# An antibody Fv against a strand surface of a LuxR family regulator

The site on this target, a LuxR family transcriptional regulator from Actinomycetes, posed a problem of mixed chemistry. Its strands and adjoining loops placed an arginine and several glutamates among isoleucine, valine, proline and tryptophan. A binder had to cover the nonpolar surface while leaving charges of both signs with partners or with water.

Target sequence: MRRKTSLTALARHELEHAMSAASGRSAATVQGGHDRMLRQTVIGIRAGESLKVGESPSEATLQVLTGRVILHSGGRQSPGWIGDLLIVPDAPHSLEAVENSAVLLTVAKRMPALPDLVLAAASDAGLQ

Starting Fv: VH: EVTLKESGPALVKPTQTLTLTCTFSGFSLSDPGMRVGWIRQPPGKALEWLANIYSPTFKVYNPSLKNRLTISKDTSKNQVVLTMTNMDPVDTATYYCARLDQGAFDVWGQGTMVTVSS VL: DIQMTQSPSSLSASVGDRVTITCLASEDIFNYLAWYQQKPGKAPKLLIYAASKLQSGVPSRFSGSGSGTDYTLTISSLQPEDFATYYCQQSRGFTATFGGGTKVEIK

Predicted starting complex, target first:
Amino acid sequence: MRRKTSLTALARHELEHAMSAASGRSAATVQGGHDRMLRQTVIGIRAGESLKVGESPSEATLQVLTGRVILHSGGRQSPGWIGDLLIVPDAPHSLEAVENSAVLLTVAKRMPALPDLVLAAASDAGLQ
Amino acid sequence: EVTLKESGPALVKPTQTLTLTCTFSGFSLSDPGMRVGWIRQPPGKALEWLANIYSPTFKVYNPSLKNRLTISKDTSKNQVVLTMTNMDPVDTATYYCARLDQGAFDVWGQGTMVTVSS
Amino acid sequence: DIQMTQSPSSLSASVGDRVTITCLASEDIFNYLAWYQQKPGKAPKLLIYAASKLQSGVPSRFSGSGSGTDYTLTISSLQPEDFATYYCQQSRGFTATFGGGTKVEIK
Repeated sequence: MRRKTSLTALARHELEHAMSAASGRSAATVQGGHDRMLRQTVIGIRAGESLKVGESPSEATLQVLTGRVILHSGGRQSPGWIGDLLIVPDAPHSLEAVENSAVLLTVAKRMPALPDLVLAAASDAGLQ
Repeated sequence: EVTLKESGPALVKPTQTLTLTCTFSGFSLSDPGMRVGWIRQPPGKALEWLANIYSPTFKVYNPSLKNRLTISKDTSKNQVVLTMTNMDPVDTATYYCARLDQGAFDVWGQGTMVTVSS
Repeated sequence: DIQMTQSPSSLSASVGDRVTITCLASEDIFNYLAWYQQKPGKAPKLLIYAASKLQSGVPSRFSGSGSGTDYTLTISSLQPEDFATYYCQQSRGFTATFGGGTKVEIK
């Protein structure tokens, strides 16, 4: 079965949720799952909010669907607005919404070897 | 209530550097959502955008004036500072600072008139 | 650079008239458009943002419409206090451009 998703409609929906949410954010996964390497998520972000996107190690991009954002990493700033594609560095970063914004996050996940899975599970337990 | 106030010299001579200060009340420049712009208006003429500051390191300028403008934040004094070099009589205008929110200037200072003449 | 062409440059109207002012952008600005009112000797006042959203405290007789490159400010029933100059402003991206202004005079 083939499915179609309107990113325009989903961006509006997630942004409306983000504006009323206590965290100032809302997200919906468009493509992905347990056994999939590609993940695509629409994220709505209320103006003034900042967040980290993606997980390390991974390759990730952000497409700005609406609004204006700034991607901060290592003292560098990558501004983006509607239609722009930003490359997420594999390094500490934050995405700031200059105004109410929606982005499409695309992540290419790597399948770690078994020893790496054990180490990742142990360190993840300390982050909650 | 957020208020903004411009301050600086009322008169400058041609070739001098103009320094204007925008001081805020009722809002902190350390707030990451605080954005500020500068706009000028020559007497009897249209509004002209000069610069926006989004963060201490991210600033944008009117392309026709970018070599003459510098904008900065001083969060300790709750101020934004605009510097404009090589002033000319055509730069005579009322200068406004304004809060930028959602792409629009929603709170304006009262403006300060700057005259450039010998 | 996105250029904004505002028309008319001036108009005269009577109290109660419906007034429309138009802004044309040189390229698509995706509804990143604001409208301002300025009275003589005063700073501009924001009326409309995001093309059609009414700023808090602005009377409902003001409305904004349009999309793409063409945008309109409408005053549904002109009041004596609406004598002013009106400006549009685009904010696509991180810069801004103002229109040339429209002076509205009450007959």

The structures and binding effects described here, however plausible, were computed and not measured. Residues are numbered sequentially along each chain, without an antibody numbering scheme, and binder residues are labelled heavy or light.

At the start, heavy R35 formed a salt bridge with target E96 and, with heavy Y54, lay against target V98. In CDR-H2, heavy S55, T57 and F58 hydrogen-bonded to target Q77, and the phenylalanine ring covered target I70 and P79. CDR-L1 and CDR-L3 gathered around target R68 and the stretch from P79 to I82.

## The light chain around target R68

For heavy Q102R with light S91E and F94G, in step 1, the model expected binding to fall far below that of the start. Light F94 had rested on target R68, P79, G80 and W81, and light S91 had made a backbone hydrogen bond to that arginine, while heavy Q102 only grazed the site. The variant could not be placed with confidence. Removing the ring was a plausible cause, though the two new charges could have contributed.

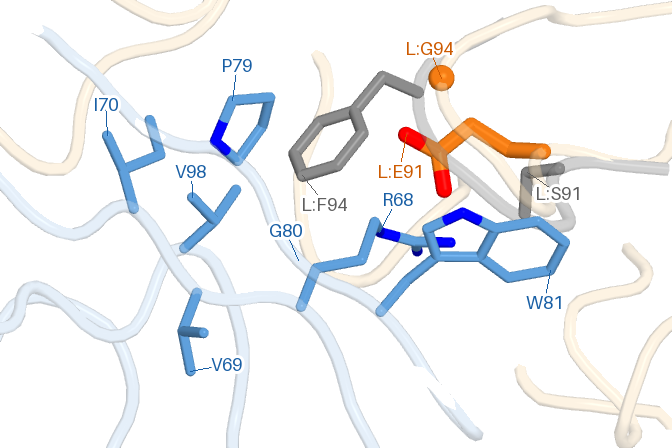
Light F94G and S91E laid onto the earlier pose near target R68, P79 and W81, with old side chains gray, new ones orange and target residues blue. The close-ups each come from a single predicted structure, whose polar contacts are dashed; some don't hold up in repeat predictions, and the text doesn't count them.

With light Y32K, in step 2, affinity was predicted to stay about where it was. The tyrosine had hydrogen-bonded to the backbone of target G67 and leaned on target R68 and I82. Lysine instead formed a salt bridge with target E99, but brought its positive charge close to target R68. Gains and losses probably cancelled, and the start remained the running best.

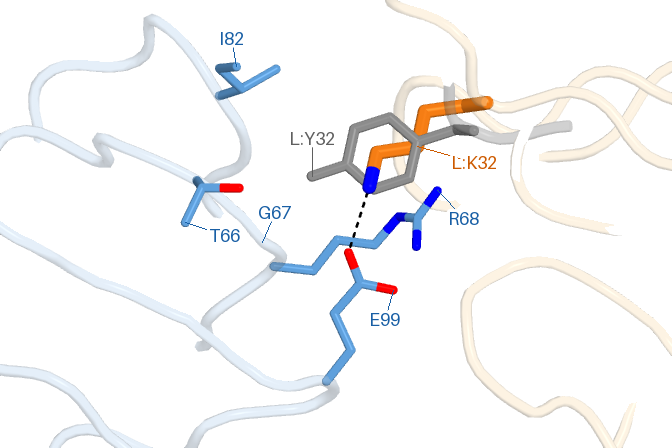
Light Y32K beside target G67, R68, I82 and E99.

## CDR-H1 and the CDR-L3 loop

In step 3, heavy P32K made the Fv bind better in the prediction. Proline had only brushed target G48 and E96, whereas the long, positive lysine reached target E49 and formed a salt bridge. Nearby, heavy R35 exchanged its salt bridge with target E96 for a hydrogen bond to the backbone of target V98. The new charge pair was the likeliest source of the gain, although removing proline may also have relaxed the loop. The mutation was carried forward.

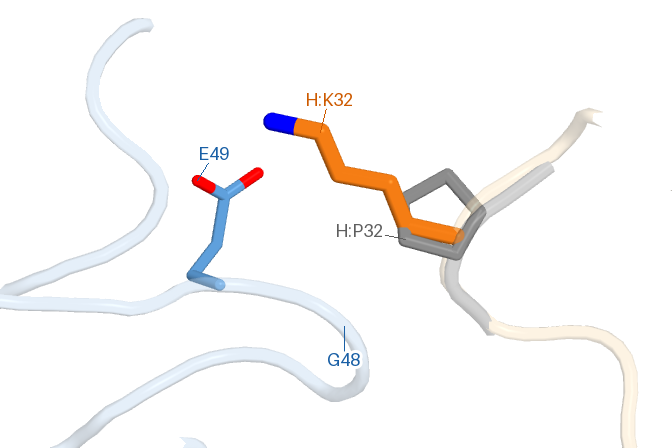
Heavy P32K near target G48 and E49, with the old binder laid onto the new pose.

In predicted binding, the step 4 variant, heavy R35H and P56S with light F94W, was essentially unchanged. Histidine lay against target V98 but lacked the arginine's hydrogen bond, and serine, like the proline before it, found no stable partner. The larger tryptophan ring reached target I70 and left target W81, which light F30, Y32 and R92 took up. These exchanges apparently balanced, and the variant was not kept.

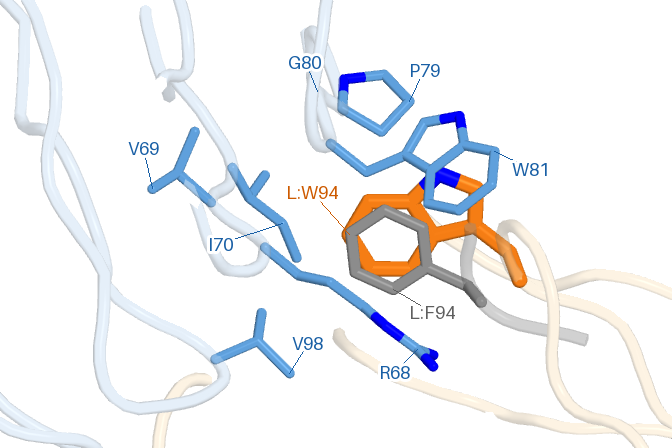
Light F94W among target R68, I70, P79, W81 and V98.

Step 5 evaluated heavy K32D, and the result was a looser predicted binder than the running best. The salt bridge with target E49 disappeared, and aspartate made no lasting contact. Light R92 settled against target W81 without making up the difference. A short, negative side chain seemed poorly suited to a position facing glutamates, so lysine stayed.

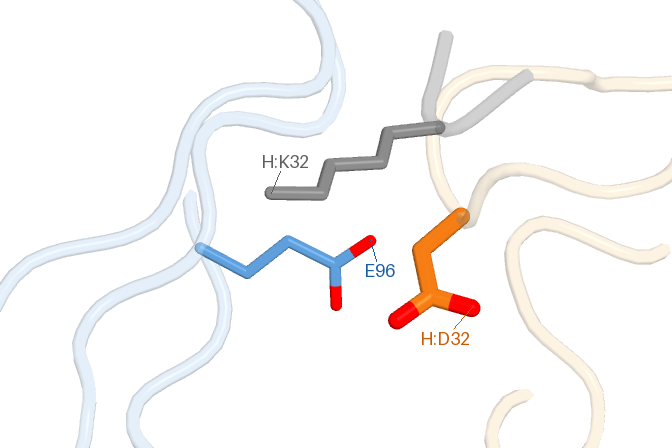
Heavy K32D and target E96, with the old binder laid onto the new pose.

For heavy K32Y and G33S with light G93A, in step 6, the model expected binding to fall steeply. Tyrosine could not reproduce the lysine's charge pairing with target E49. The other mutations added side chains to glycines, one skimming target A47 and G48 and the other, light G93, making a backbone hydrogen bond to target R68. No reliable pose emerged, and the loss could not be divided among the three.

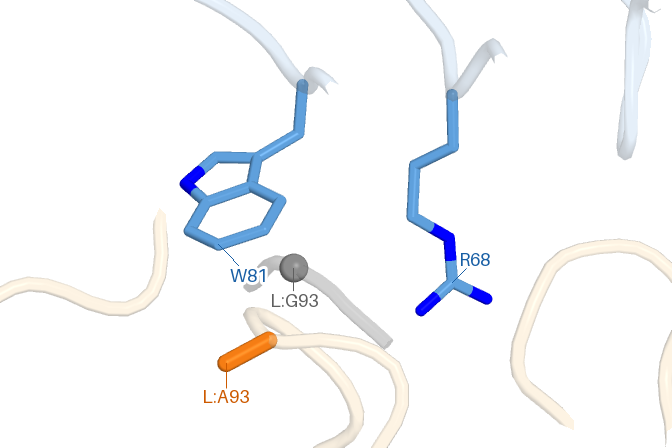
Light G93A next to target R68 and W81.

With light G93R alone, in step 7, affinity was predicted to decrease sharply. The glycine's backbone hydrogen bond to target R68 gave way to a complex too uncertain to interpret. A bulky cation beside that arginine could have both crowded and repelled it, or the loop may have needed a backbone shape that glycine adopts most easily. The step 3 design remained the running best.

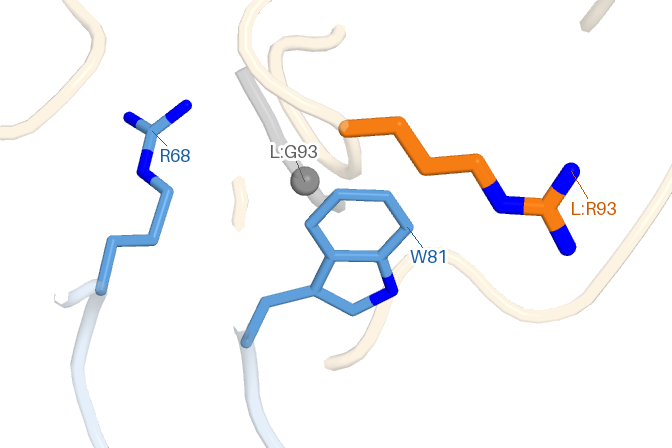
Light G93R alongside target R68 and W81.

## CDR-H2 and the nonpolar patch around target P79

In step 8, heavy P56S and T57N with light F94W made the Fv bind better, as modelled. Heavy S56 now formed a backbone hydrogen bond to target Q77 and a hydrogen bond to target E96, while heavy N57 lost the threonine's bonds to target Q77. Light W94 spread over target R68, V69, I70, P79, G80 and V98, and light F30, Y32 and R92 closed around target W81.

All three mutations entered the running best. Two had also appeared in step 4, alongside heavy R35H and with no predicted gain, so any benefit from them seemed to depend on their neighbours.

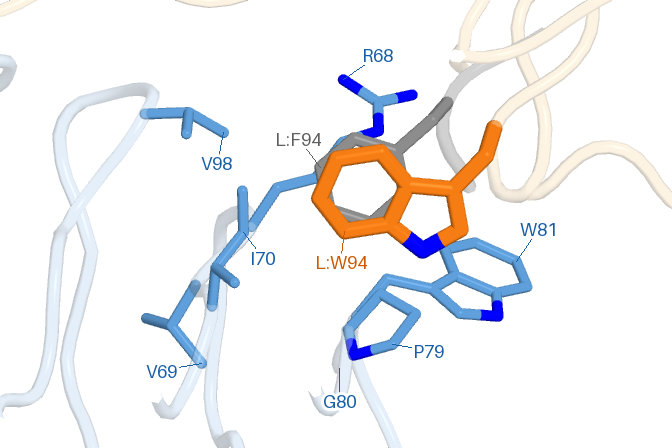
Light F94W against target R68, V69, I70, P79, G80 and V98.

In predicted binding, the step 9 variant, light Y32R, R92E and W94E, was severely impaired. Light Y32 and R92 had flanked target W81, and light W94 had covered the nonpolar patch. The model found no dependable arrangement for the variant. Replacing two aromatic rings with charged groups probably sacrificed packing and made the surface costly to bury, though no single mutation could be blamed.

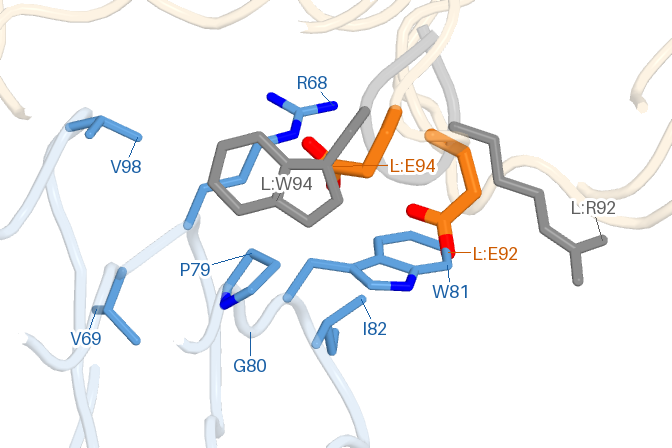
Light W94E and R92E laid onto the earlier pose near target R68, P79, W81 and I82.

Step 10 evaluated heavy N57Y, which gave a looser computed binder than the running best. Tyrosine, like asparagine, scarcely met target Q77, and the changes appeared around it. Heavy S56 lost its bond to target E96, heavy F58 its packing against target Q77, and heavy R35 its bond to the target V98 backbone. In return, heavy R35 paired with target E96 and heavy S55 bonded to target Q77. The bulky ring may have shifted the loops into a poorer fit, and asparagine was retained.

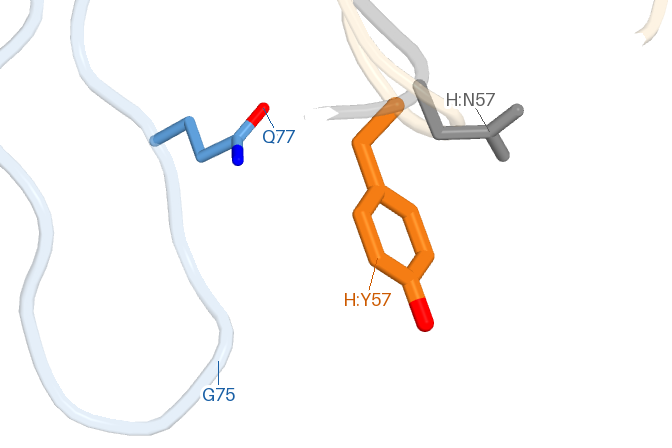
Heavy N57Y near target G75 and Q77, with the old binder laid onto the new pose.

## The loops facing target V98, E99 and W81

For heavy R35Y and Q102D with light F30H, in step 11, the model expected binding to fall. Tyrosine preserved both the arginine's packing on target V98 and its hydrogen bond to that backbone. Aspartate, however, put a negative charge near target E99, which glutamine had merely grazed. Light H30 touched target I82 in place of W81, and light Y32 came away from target R68. Repulsion and poorer light-chain packing were both plausible causes.

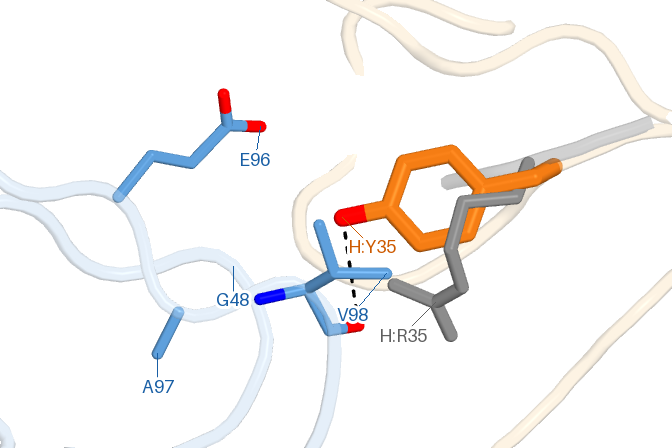
Heavy R35Y beside target E96, A97 and V98.

With light Y32Q, R92F and G93D, in step 12, affinity was predicted to drop a long way. The original residues had together enclosed target R68 and W81, and their replacements yielded no trustworthy pose. Aspartate might have looked like a partner for the arginine, but this variant fared like the others that replaced light G93. That pattern suggested a need for glycine itself, although only step 7 had isolated the position.

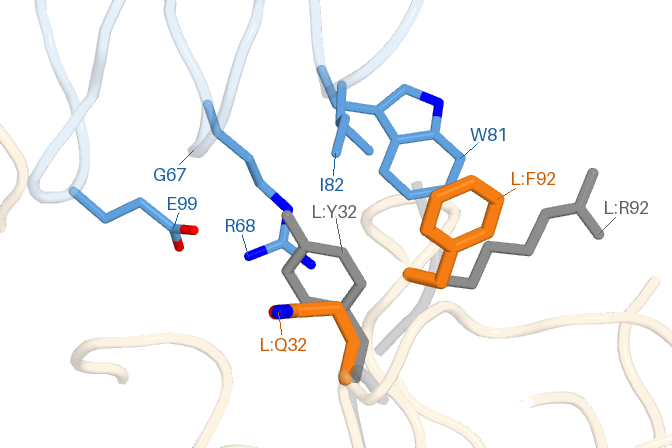
Light Y32Q and R92F laid onto the earlier pose around target R68, W81, I82 and E99.

In step 13, heavy S56R and G103E with light W94L made the Fv bind far worse in the prediction. The mutations removed the serine that bonded to target Q77 and E96, put an acid where glycine had skirted target R68 and E99, and shrank the side chain covering the nonpolar patch. Crowding, repulsion or lost packing could each have mattered, but the pose was too uncertain to tell. The step 8 design remained the running best.

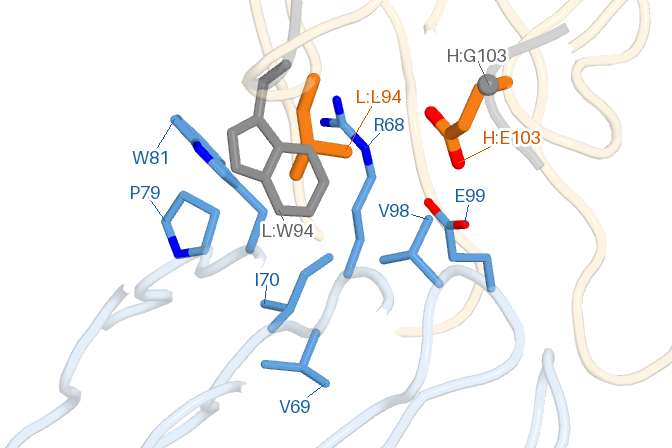
Light W94L and heavy G103E with target R68, I70, P79, V98 and E99.

In predicted binding, the step 14 variant, heavy R35H, V36F and Q102G, was improved. Histidine kept the arginine's packing on target V98 and, unlike in step 4, the hydrogen bond to its backbone. Heavy position 36 made no stable target contact before or after, and heavy G102 only brushed target R68 and E99. These contacts did not explain the gain, which may have come indirectly through loop shape. All three mutations were carried forward.

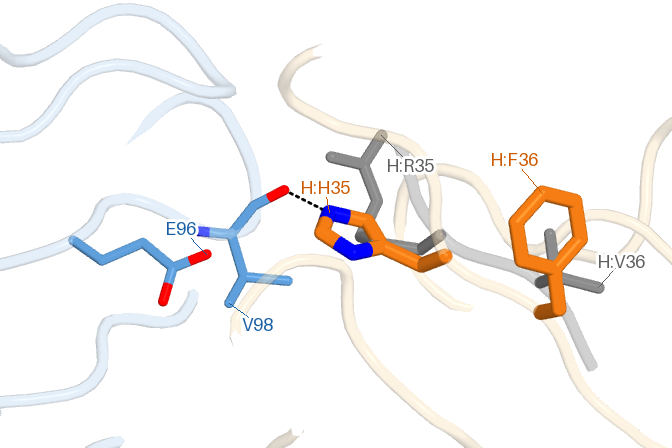
Heavy R35H and V36F, shown with target E96 and V98.

## The aromatic contacts with target R68 and I70

Step 15 evaluated heavy H35N with light Y32L and S91D, and the result was a far looser predicted binder than the running best. Light D91 kept the backbone hydrogen bond to target R68 and added a salt bridge. Light L32 still touched target W81 but lost the tyrosine's packing on target R68 and its hydrogen bond to target E99. Heavy N35 bonded to target V98 without packing against it, and heavy S56 lost its backbone bond to target Q77. The added charge pair apparently could not offset these scattered losses.

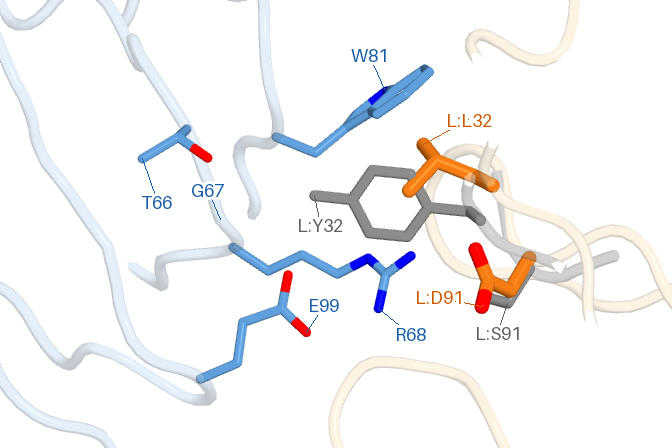
Light Y32L and S91D near target R68, W81 and E99.

For heavy H35M, Y54F and F58R, in step 16, the model expected binding to fall heavily. Heavy H35 and Y54 had rested on target V98, and heavy F58 had covered target I70, Q77 and P79. The variant had no convincing placement. Arginine was probably a poor substitute for a ring on that largely nonpolar surface, and the methionine side chain could not supply histidine's hydrogen bond, but neither effect was isolated.

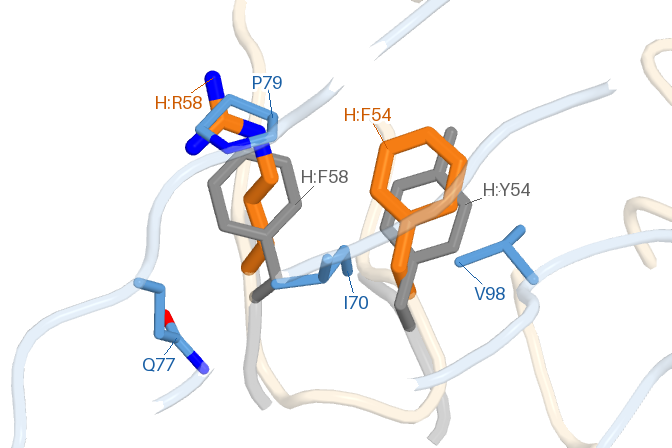
Heavy F58R and Y54F laid onto the earlier pose by target I70, Q77, P79 and V98.

## The whole interface

The best design overall came from step 14 and was predicted to bind far better than the start, with a confidently modelled interface. It carried heavy P32K, R35H, V36F, P56S, T57N and Q102G, together with light F94W.

Final Fv: VH: EVTLKESGPALVKPTQTLTLTCTFSGFSLSDKGMHFGWIRQPPGKALEWLANIYSSNFKVYNPSLKNRLTISKDTSKNQVVLTMTNMDPVDTATYYCARLDGGAFDVWGQGTMVTVSS VL: DIQMTQSPSSLSASVGDRVTITCLASEDIFNYLAWYQQKPGKAPKLLIYAASKLQSGVPSRFSGSGSGTDYTLTISSLQPEDFATYYCQQSRGWTATFGGGTKVEIK

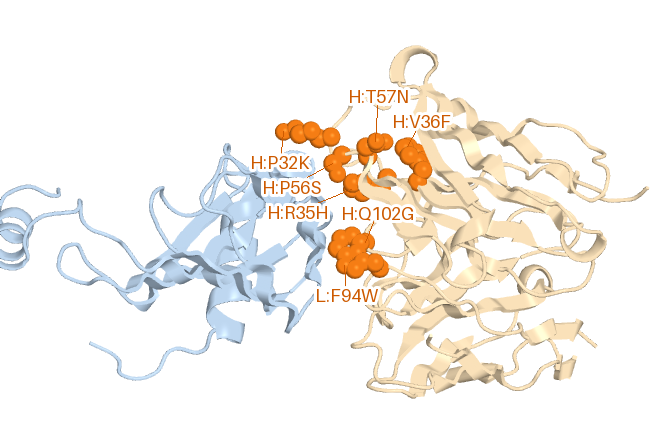
The final complex, with the target pale blue, the binder pale orange and side chains that differ from the start as orange spheres.

The predictions favored aromatic cover for the nonpolar surface: tryptophan or phenylalanine at light 94 and phenylalanine at heavy 58 around target I70 and P79, heavy Y54 on target V98, and light F30 and Y32 joining light R92 around target W81. At target R68 they favored backbone hydrogen bonds from light S91 and G93. Light 32 also tolerated a lysine that reached target E99.

On the polar side, they favored lysine at heavy 32 opposite target E49, the only gain traced to a single mutation. The best combination also had a small hydrogen-bonding residue at heavy 56 for target Q77 and E96, and a side chain at heavy 35 that both packed on target V98 and bonded to its backbone.

Single mutations argued against aspartate at heavy 32, tyrosine at heavy 57 and, most strongly, arginine in place of light G93. With less certainty, the combined mutations argued against any other replacement of that glycine, acids in CDR-H3 near target E99, and removal of the rings at light 94 or heavy 58.